The starting design is a 126-residue nanobody that sits against a largely helical face of its target, a DUF6673 domain-containing protein. All structures and changes in binding described here are computed, not measured. Numbering runs sequentially along each chain.

Target sequence: MIINGVELEDLDIYDVEVAEKYEKVIENINKNQKFEGLKDSVVIRKLCEEIFNVFNELFGEGTDRKVFGDRVNLKICLEAFASLTDQINSQKEELENIVSKYSPNRAQRRAKK

Starting design: QVQLVESGGGLVQPGGSLRLSCVASGFTFLLMMFGFMGWFRQAPGKEREGLSRISNGKKELTSYSDSVKGRFTISRDNAKNTVYLQMNSLKPEDTAVYYCARGDGFFWDPAEFDYWGQGTQVTVSS

Folding the sequences together gives this model.
């Protein structure tokens, strides 16, 4: 995938190690949420730094430097994040379509949990 | 605290239409871009059935079960944190409690959805 003009290898969320990293990233995002009463510059920095961490966790240390350089720009970071989430969500939709063709009853049986 | 609140259920005649709404609140800002919102239903004595889901984030990826494809349409309005289910050509078999849910799992399996609404009753009867 190309993020902010930088080519990154597409994430394979079907790989268990990638899925585990993704789950950790989601847990960390879920915990970081307080922006009340903060100045815009502080909000920009906090959101961008969370996005930097997402890229480093998923693609390896130093990825934020590769993709973003020294810039802390909210528009650039949010657009990069949206491209990443769209790619991940697309893989999940693709997997559901594949599994439904081979095991149509599997998802229904797990519904009882 | 994440909350999902459904509305728009009711009694309707066969062939009629209803539009369900699900208002979401309590998500962190970045988390809103991951995962899927889904609609499920459960009729008395039956298992909960996945109907439709829509991806969060910028791109709208939609899926439908065969039982509702062509009759139901999922959509969302991110400015209102709201997901909709437009239900057309309703049949008595569509009578159920309808649930909104959010999840980040691979499948439509309800076990892959972490947050659920309280449900809204839809009754299709003459």
């Amino acid at each position: 995938m190309i993020i902010n003009g930088v080519e990154l290898e597409d994430l394979d969320i079907y790989d268990v190690e990638v899925a585990e990293k993704y789950e950790k990233v989601i847990e960390n995002i879920n915990k970081n949420q307080k922006f009340e009463g903060l100045k815009d510059s502080v909000v920009i920095r906090k959101l961008c730094e969370e996005i930097f961490n997402v890229f480093n966790e998923l693609f390896g240390e130093g990825t934020d430097r590769k993709v973003f350089g020294d810039r802390v720009n909210l528009k650039i970071c949010l657009e990069a994040f949206a491209s990443l989430t769209d790619q991940i969500n697309s893989q999940k939709e693709e997997l559901e379509n594949i599994v439904s063709k081979y095991s149509p009853n599997r998802a229904q049986r797990r519904a009882k949990k | 605290q994440v909350q999902l609140v459904e509305s728009g259920g009711g009694l309707v005649q066969p062939g009629g239409s209803l539009r369900l709404s699900c208002v979401a609140s309590g998500f962190t800002f970045l988390l809103m871009m991951f995962g899927f919102m889904g609609w499920f239903r459960q009729a008395p004595g039956k298992e909960r059935e996945g109907l439709s889901r829509i991806s969060n984030g910028k791109k709208e990826l939609t899926s439908y079960s065969d039982s509702v494809k062509g009759r139901f349409t999922i959509s969302r309005d991110n400015a209102k944190n709201t997901v909709y289910l437009q239900m057309n050509s309703l049949k008595p078999e569509d009578t159920a409690v309808y649930y909104c849910a959010r999840g980040d799992g691979f499948f439509w399996d309800p076990a892959e959805f972490d947050y659920w609404g309280q449900g809204t009753q839809v009754t299709v009867s003459s």

The binder's CDR1 lays F29, L30, M33 and F34 on a hydrophobic patch that includes target I26, I29, L47, I51 and F81. Binder G35, N56 and K59 make backbone hydrogen bonds to target N89 or D86, while R53 in CDR2 forms a salt bridge with target E93. In CDR3, D104 pairs with target K92, and F107 rests on target L95, E96 and V99. Each variant is built on and compared with the template, meaning the best design so far.

The variant with D to Q at position 104 is predicted to underperform the template. The aspartate hydrogen-bonds to target Y22 and forms a salt bridge with target K92. Losing the charge may be the cost, but the variant cannot be placed reliably enough to tell.

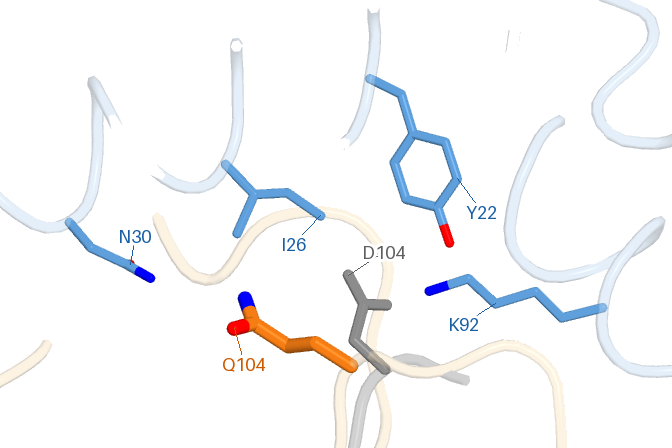
D to Q at position 104 near target Y22 and K92, with the old side chain gray, the new one orange and target residues blue. The close-ups each come from a single predicted structure, whose polar contacts are dashed; a bond that most other predictions lack is treated as absent in the text.

Relative to the template, L to W at position 30 with G to Y at position 57 is predicted to bind far worse. The leucine fits among target L47, E50, I51 and F81, and the glycine grazes target D86. Either aromatic ring could crowd its site, though no dependable structure emerges.

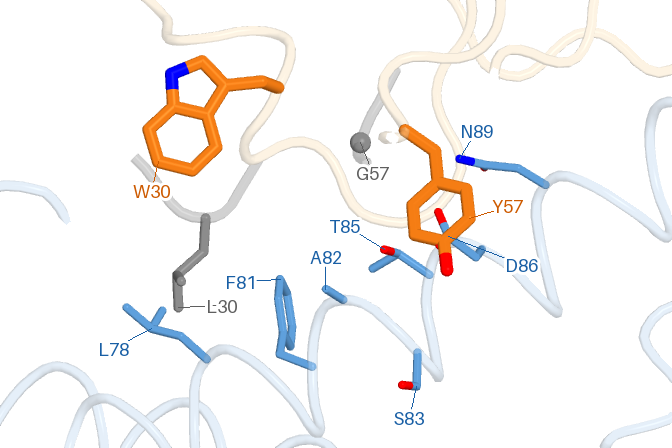
L to W at position 30 and G to Y at position 57, overlaid on the earlier pose near target F81 and D86.

If we introduce R to G at position 53 and N to P at position 56, we expect much looser binding. Glycine cannot keep the salt bridge to target E93, and proline may disturb the backbone that bonds to target N89. Both explanations are inferences, since the new pose is uncertain.

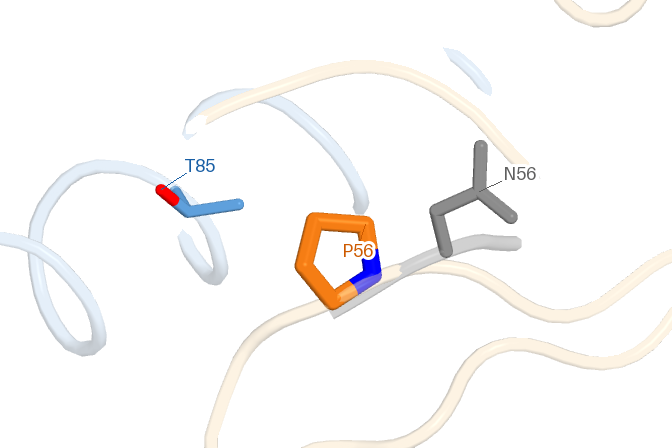
N to P at position 56, beside target T85.

The mutation Y to V at position 115 compromises predicted affinity. This CDR3 tyrosine only brushes target N30, and the variant has no trustworthy placement, so the contacts do not explain the loss.

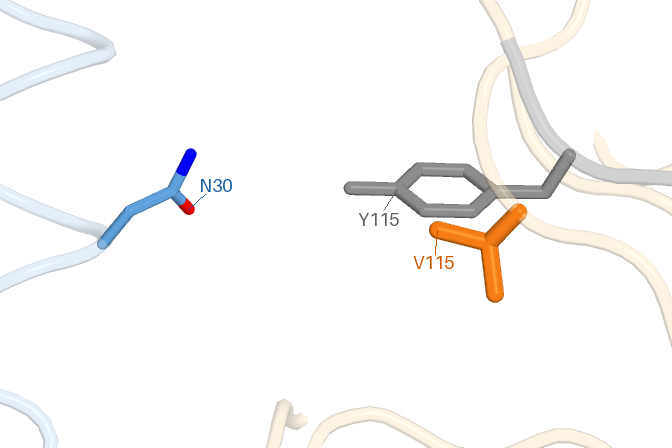
Y to V at position 115, beside target N30.

Carrying N to S at position 56, the binder is modelled to bind worse than the template. The asparagine bonds to target N89 through its backbone, which serine could also do. The side chain may help shape CDR2, but the variant's arrangement is unresolved.

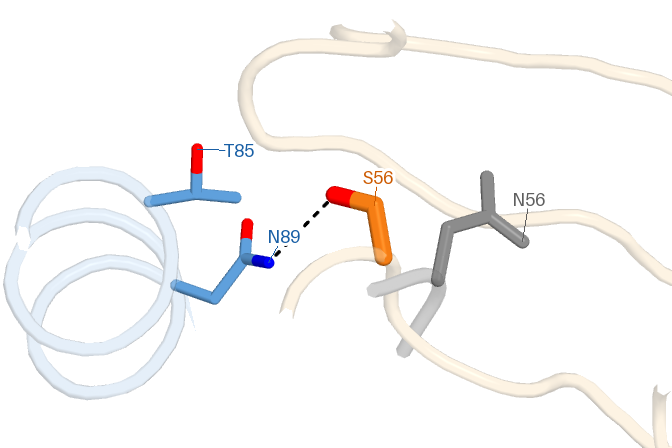
N to S at position 56, with target T85 and N89.

With P to T at position 110, predicted binding parallels that of the template. Neither residue makes lasting contact with the target, which may explain the tolerance. The starting design remains the template.

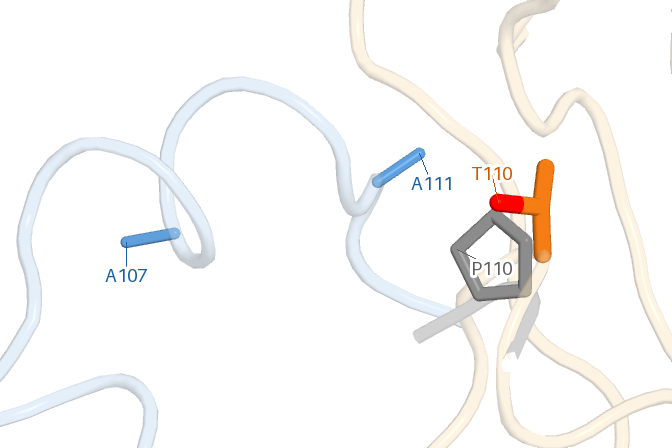
P to T at position 110, with target A107 and A111.

Relative to the template, F to T at position 34 with F to G at position 106 is predicted to bind far better. Binder F34 touches target Y22, I26, I29, F81 and T85, whereas threonine keeps only I26 and F81. Binder F106 lies against target I13, K92 and L95, whereas glycine just skims target K92 and E96.

Elsewhere, binder K58 gains a salt bridge to target E79, and the backbone hydrogen bond of binder M33 moves from target N89 to T85. Removing bulk may let the loops seat better, although neither mutation can be credited alone. Both enter the template.

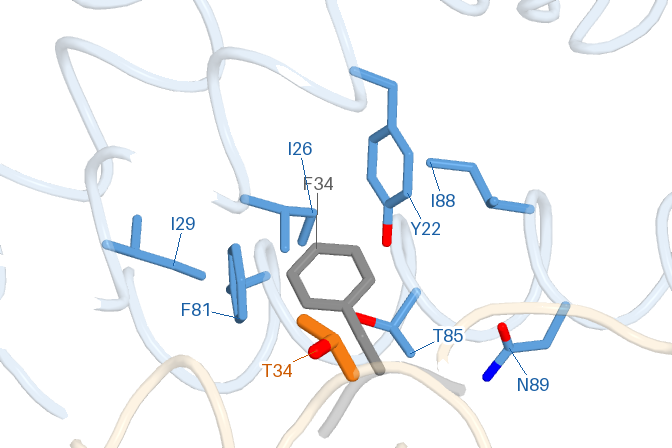
F to T at position 34, among target Y22, I26, I29, F81 and T85.

Introducing K to T at position 58 and G to N at position 106 gives much looser computed binding. Threonine adds a hydrogen bond to target D86 but gives up the salt bridge to target E79 and the packing against A82, and the binder shifts. The asparagine hardly reaches target E96. The lost charge pair is a plausible cause.

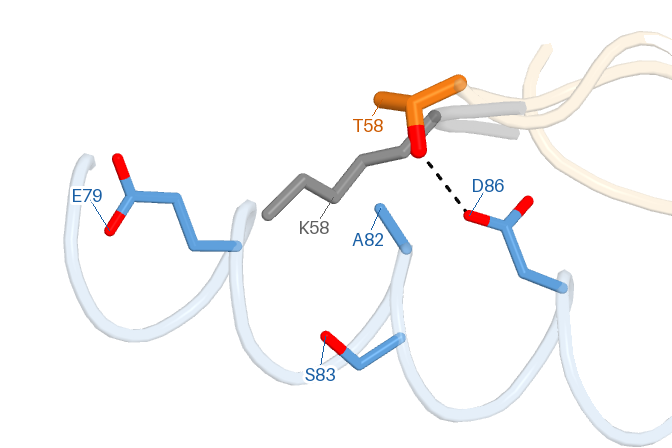
K to T at position 58, with target E79, A82 and D86.

Together, R to S at position 53 and G to E at position 57 sharply reduce predicted affinity. In this template the arginine only grazes target E93 and E96, and the glycine lies lightly against target A82, T85 and D86. No reliable pose results, but glutamate would plausibly bring bulk and like charge too near target D86.

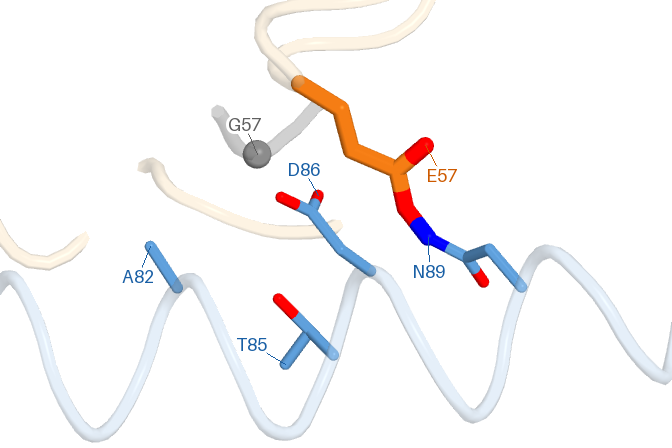
G to E at position 57, with target A82, T85 and D86.

Carrying L to I at position 30, the binder is expected to bind far worse than the template. Isoleucine keeps target I29 and F81 but loses L47, E50 and I51. The pose moves, and binder T28 loses its hydrogen bond to the backbone of target I29. Since the two side chains are isomers, this pocket appears to select for shape.

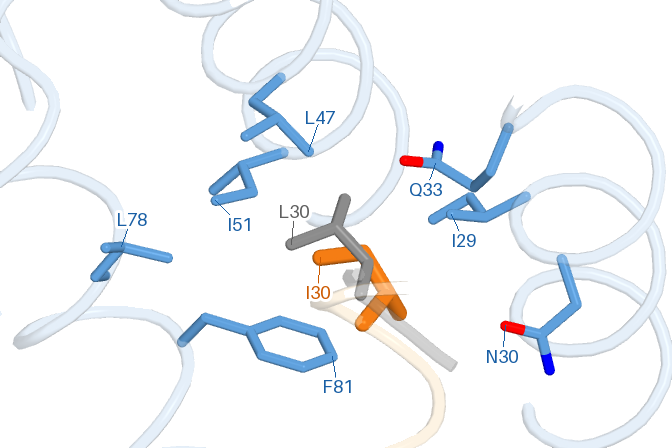
L to I at position 30, among target I29, L47, I51 and F81.

The variant with D to Y at position 104 and D to Q at position 109 underperforms the template in predicted binding. Tyrosine reaches target I26 and keeps the backbone bond to target K92, but the salt bridge goes, as does the bond from binder M33 to target T85. Position 109 has no stable contact either way, making position 104 the likelier cause.

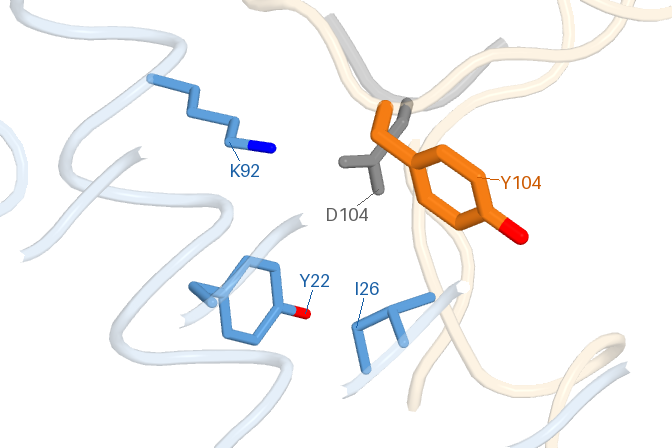
D to Y at position 104, with target Y22, I26 and K92.

Against the template, L to A at position 31 with K to P at position 59 is predicted to bind far worse. Alanine has a weaker hold on target N30 than leucine does. Proline, which has no amide hydrogen, loses the backbone bond to target D86, and neighbouring binder K58 lets go of target E79 and A82. This suggests a disturbed CDR2.

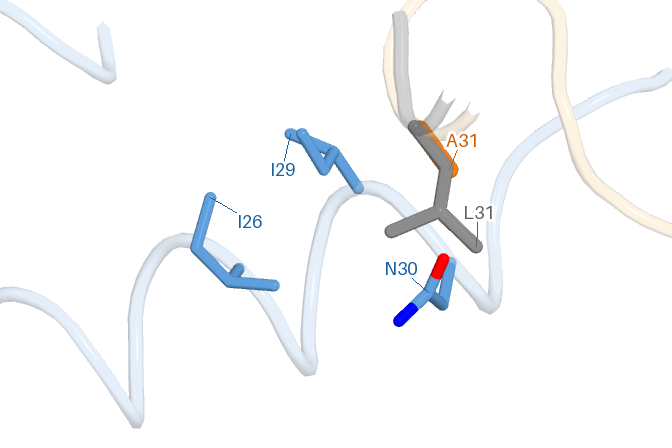
L to A at position 31, with target I26, I29 and N30.

If we introduce F to H at position 36, we expect much looser binding. Phenylalanine lies against target N89 and K92, while histidine holds no steady contact, and binder T28 loses its bond to target I29. The larger, nonpolar ring probably better suits the carbon portions of these polar side chains.

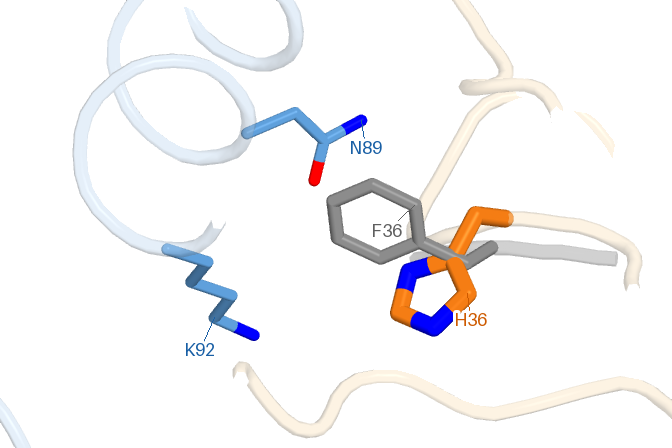
F to H at position 36, with target N89 and K92.

The mutations F to L at position 36 and G to D at position 57 severely compromise predicted affinity. One removes the ring that covers target N89 and K92, and the other adds an acid where glycine sits near target D86. Either could be responsible, and the modelled complex is too uncertain to say more.

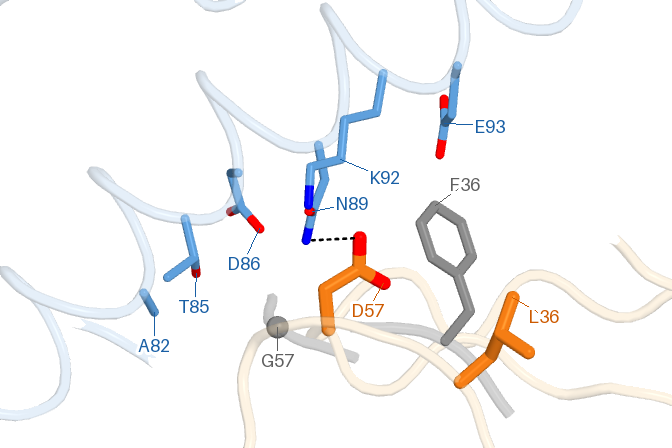
F to L at position 36 and G to D at position 57, with target D86, N89 and K92.

Carrying L to A at position 31 and W to L at position 108, the binder is predicted to bind better than the template. Alanine retains contact with target N30, while leucine gives up tryptophan's hydrogen bond to target E96. Binder S63 also loses its bond to target E93, so the contacts do not account for the gain. Both mutations are carried forward. Alanine's presence here suggests that proline drove the loss when those two were paired.

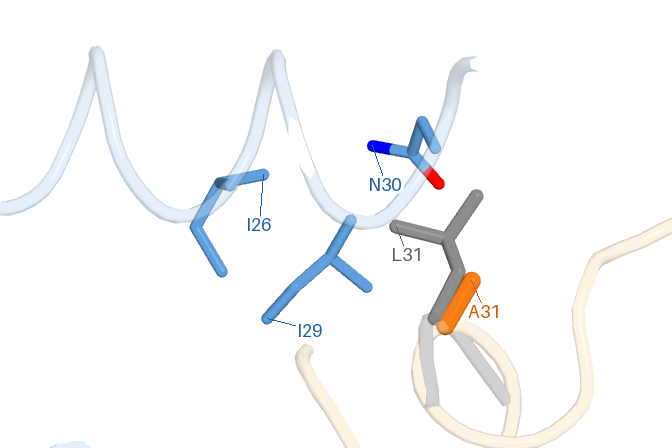
L to A at position 31, beside target I26, I29 and N30.

The variant with F to V at position 29 outperforms the template in computed binding. Phenylalanine leans on target L78 in the template, whereas valine meets target L47. A compact hydrophobic side chain may fit this part of the patch more easily. This variant becomes the template.

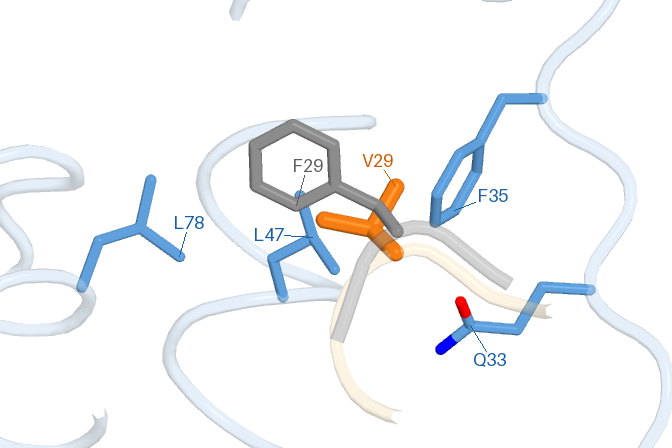
F to V at position 29, with target Q33, F35, L47 and L78.

Relative to the template, A to V at position 31 with R to Q at position 53 is expected to bind worse. Valine sits more firmly on target I29 and N30, but glutamine loses the salt bridge to target E93. Target K92 also trades its bond with the backbone of binder D104 for one with binder G105, and gains a salt bridge to binder E112. The new contacts apparently do not repay the losses.

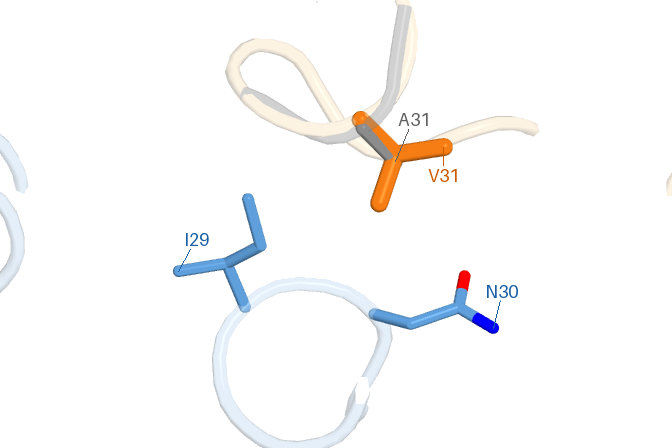
A to V at position 31, with target I29 and N30.

Introducing F to H at position 36 and F to N at position 107 gives looser predicted binding. Histidine keeps target N89 but loses K92. Asparagine hydrogen-bonds to target E96 but leaves L95 and V99, and binder L61 parts from target S90. Both mutations trade nonpolar packing for polarity, and their effects cannot be separated.

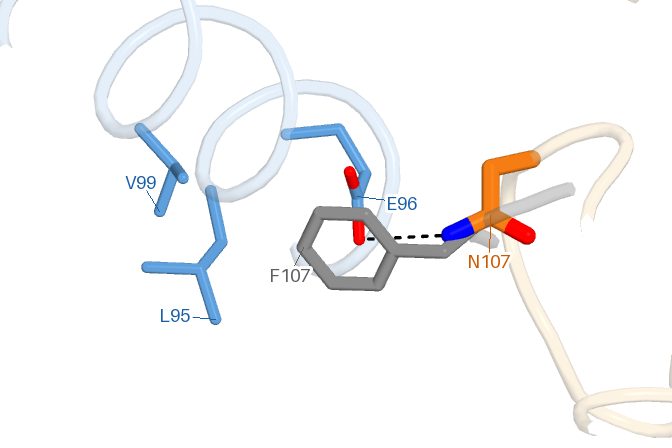
F to N at position 107, with target L95, E96 and V99.

The best design overall carries F to V at position 29, L to A at position 31, F to T at position 34, F to G at position 106 and W to L at position 108. It is predicted to bind far better than the start, and its interface is modelled with confidence.

Final design: QVQLVESGGGLVQPGGSLRLSCVASGFTVLAMMTGFMGWFRQAPGKEREGLSRISNGKKELTSYSDSVKGRFTISRDNAKNTVYLQMNSLKPEDTAVYYCARGDGGFLDPAEFDYWGQGTQVTVSS

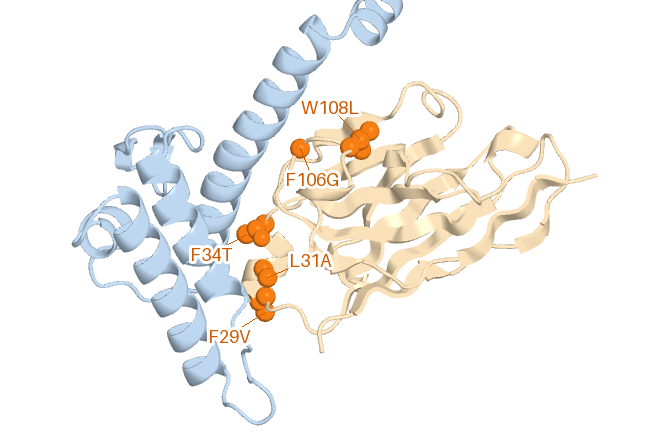
The final complex, with the target pale blue, the binder pale orange and side chains that differ from the start as orange spheres.

For this target, the predictions favor a hydrophobic anchor in CDR1: leucine at binder position 30 against target I29, L47, I51 and F81, with compact side chains at binder positions 29, 31 and 34. They favor phenylalanine at position 36 over target N89 and K92, and probably at 107 over target L95 and V99. Less bulk at binder positions 106 and 108 also accompanies gains, though the evidence for 31, 34 and 106 to 108 comes only from paired mutations.

Around that packing, the predictions favor complementary charges, with binder K58 facing target E79, binder R53 facing target E93 and binder D104 near target K92. They also favor keeping binder N56, G57 and K59, in the stretch whose backbone bonds to target D86 and N89. The changes to avoid are isoleucine at binder position 30, histidine at 36 and loss of the acid at 104, along with, on paired evidence, tryptophan at 30, proline at 56 or 59, and bulky or acidic residues at 57.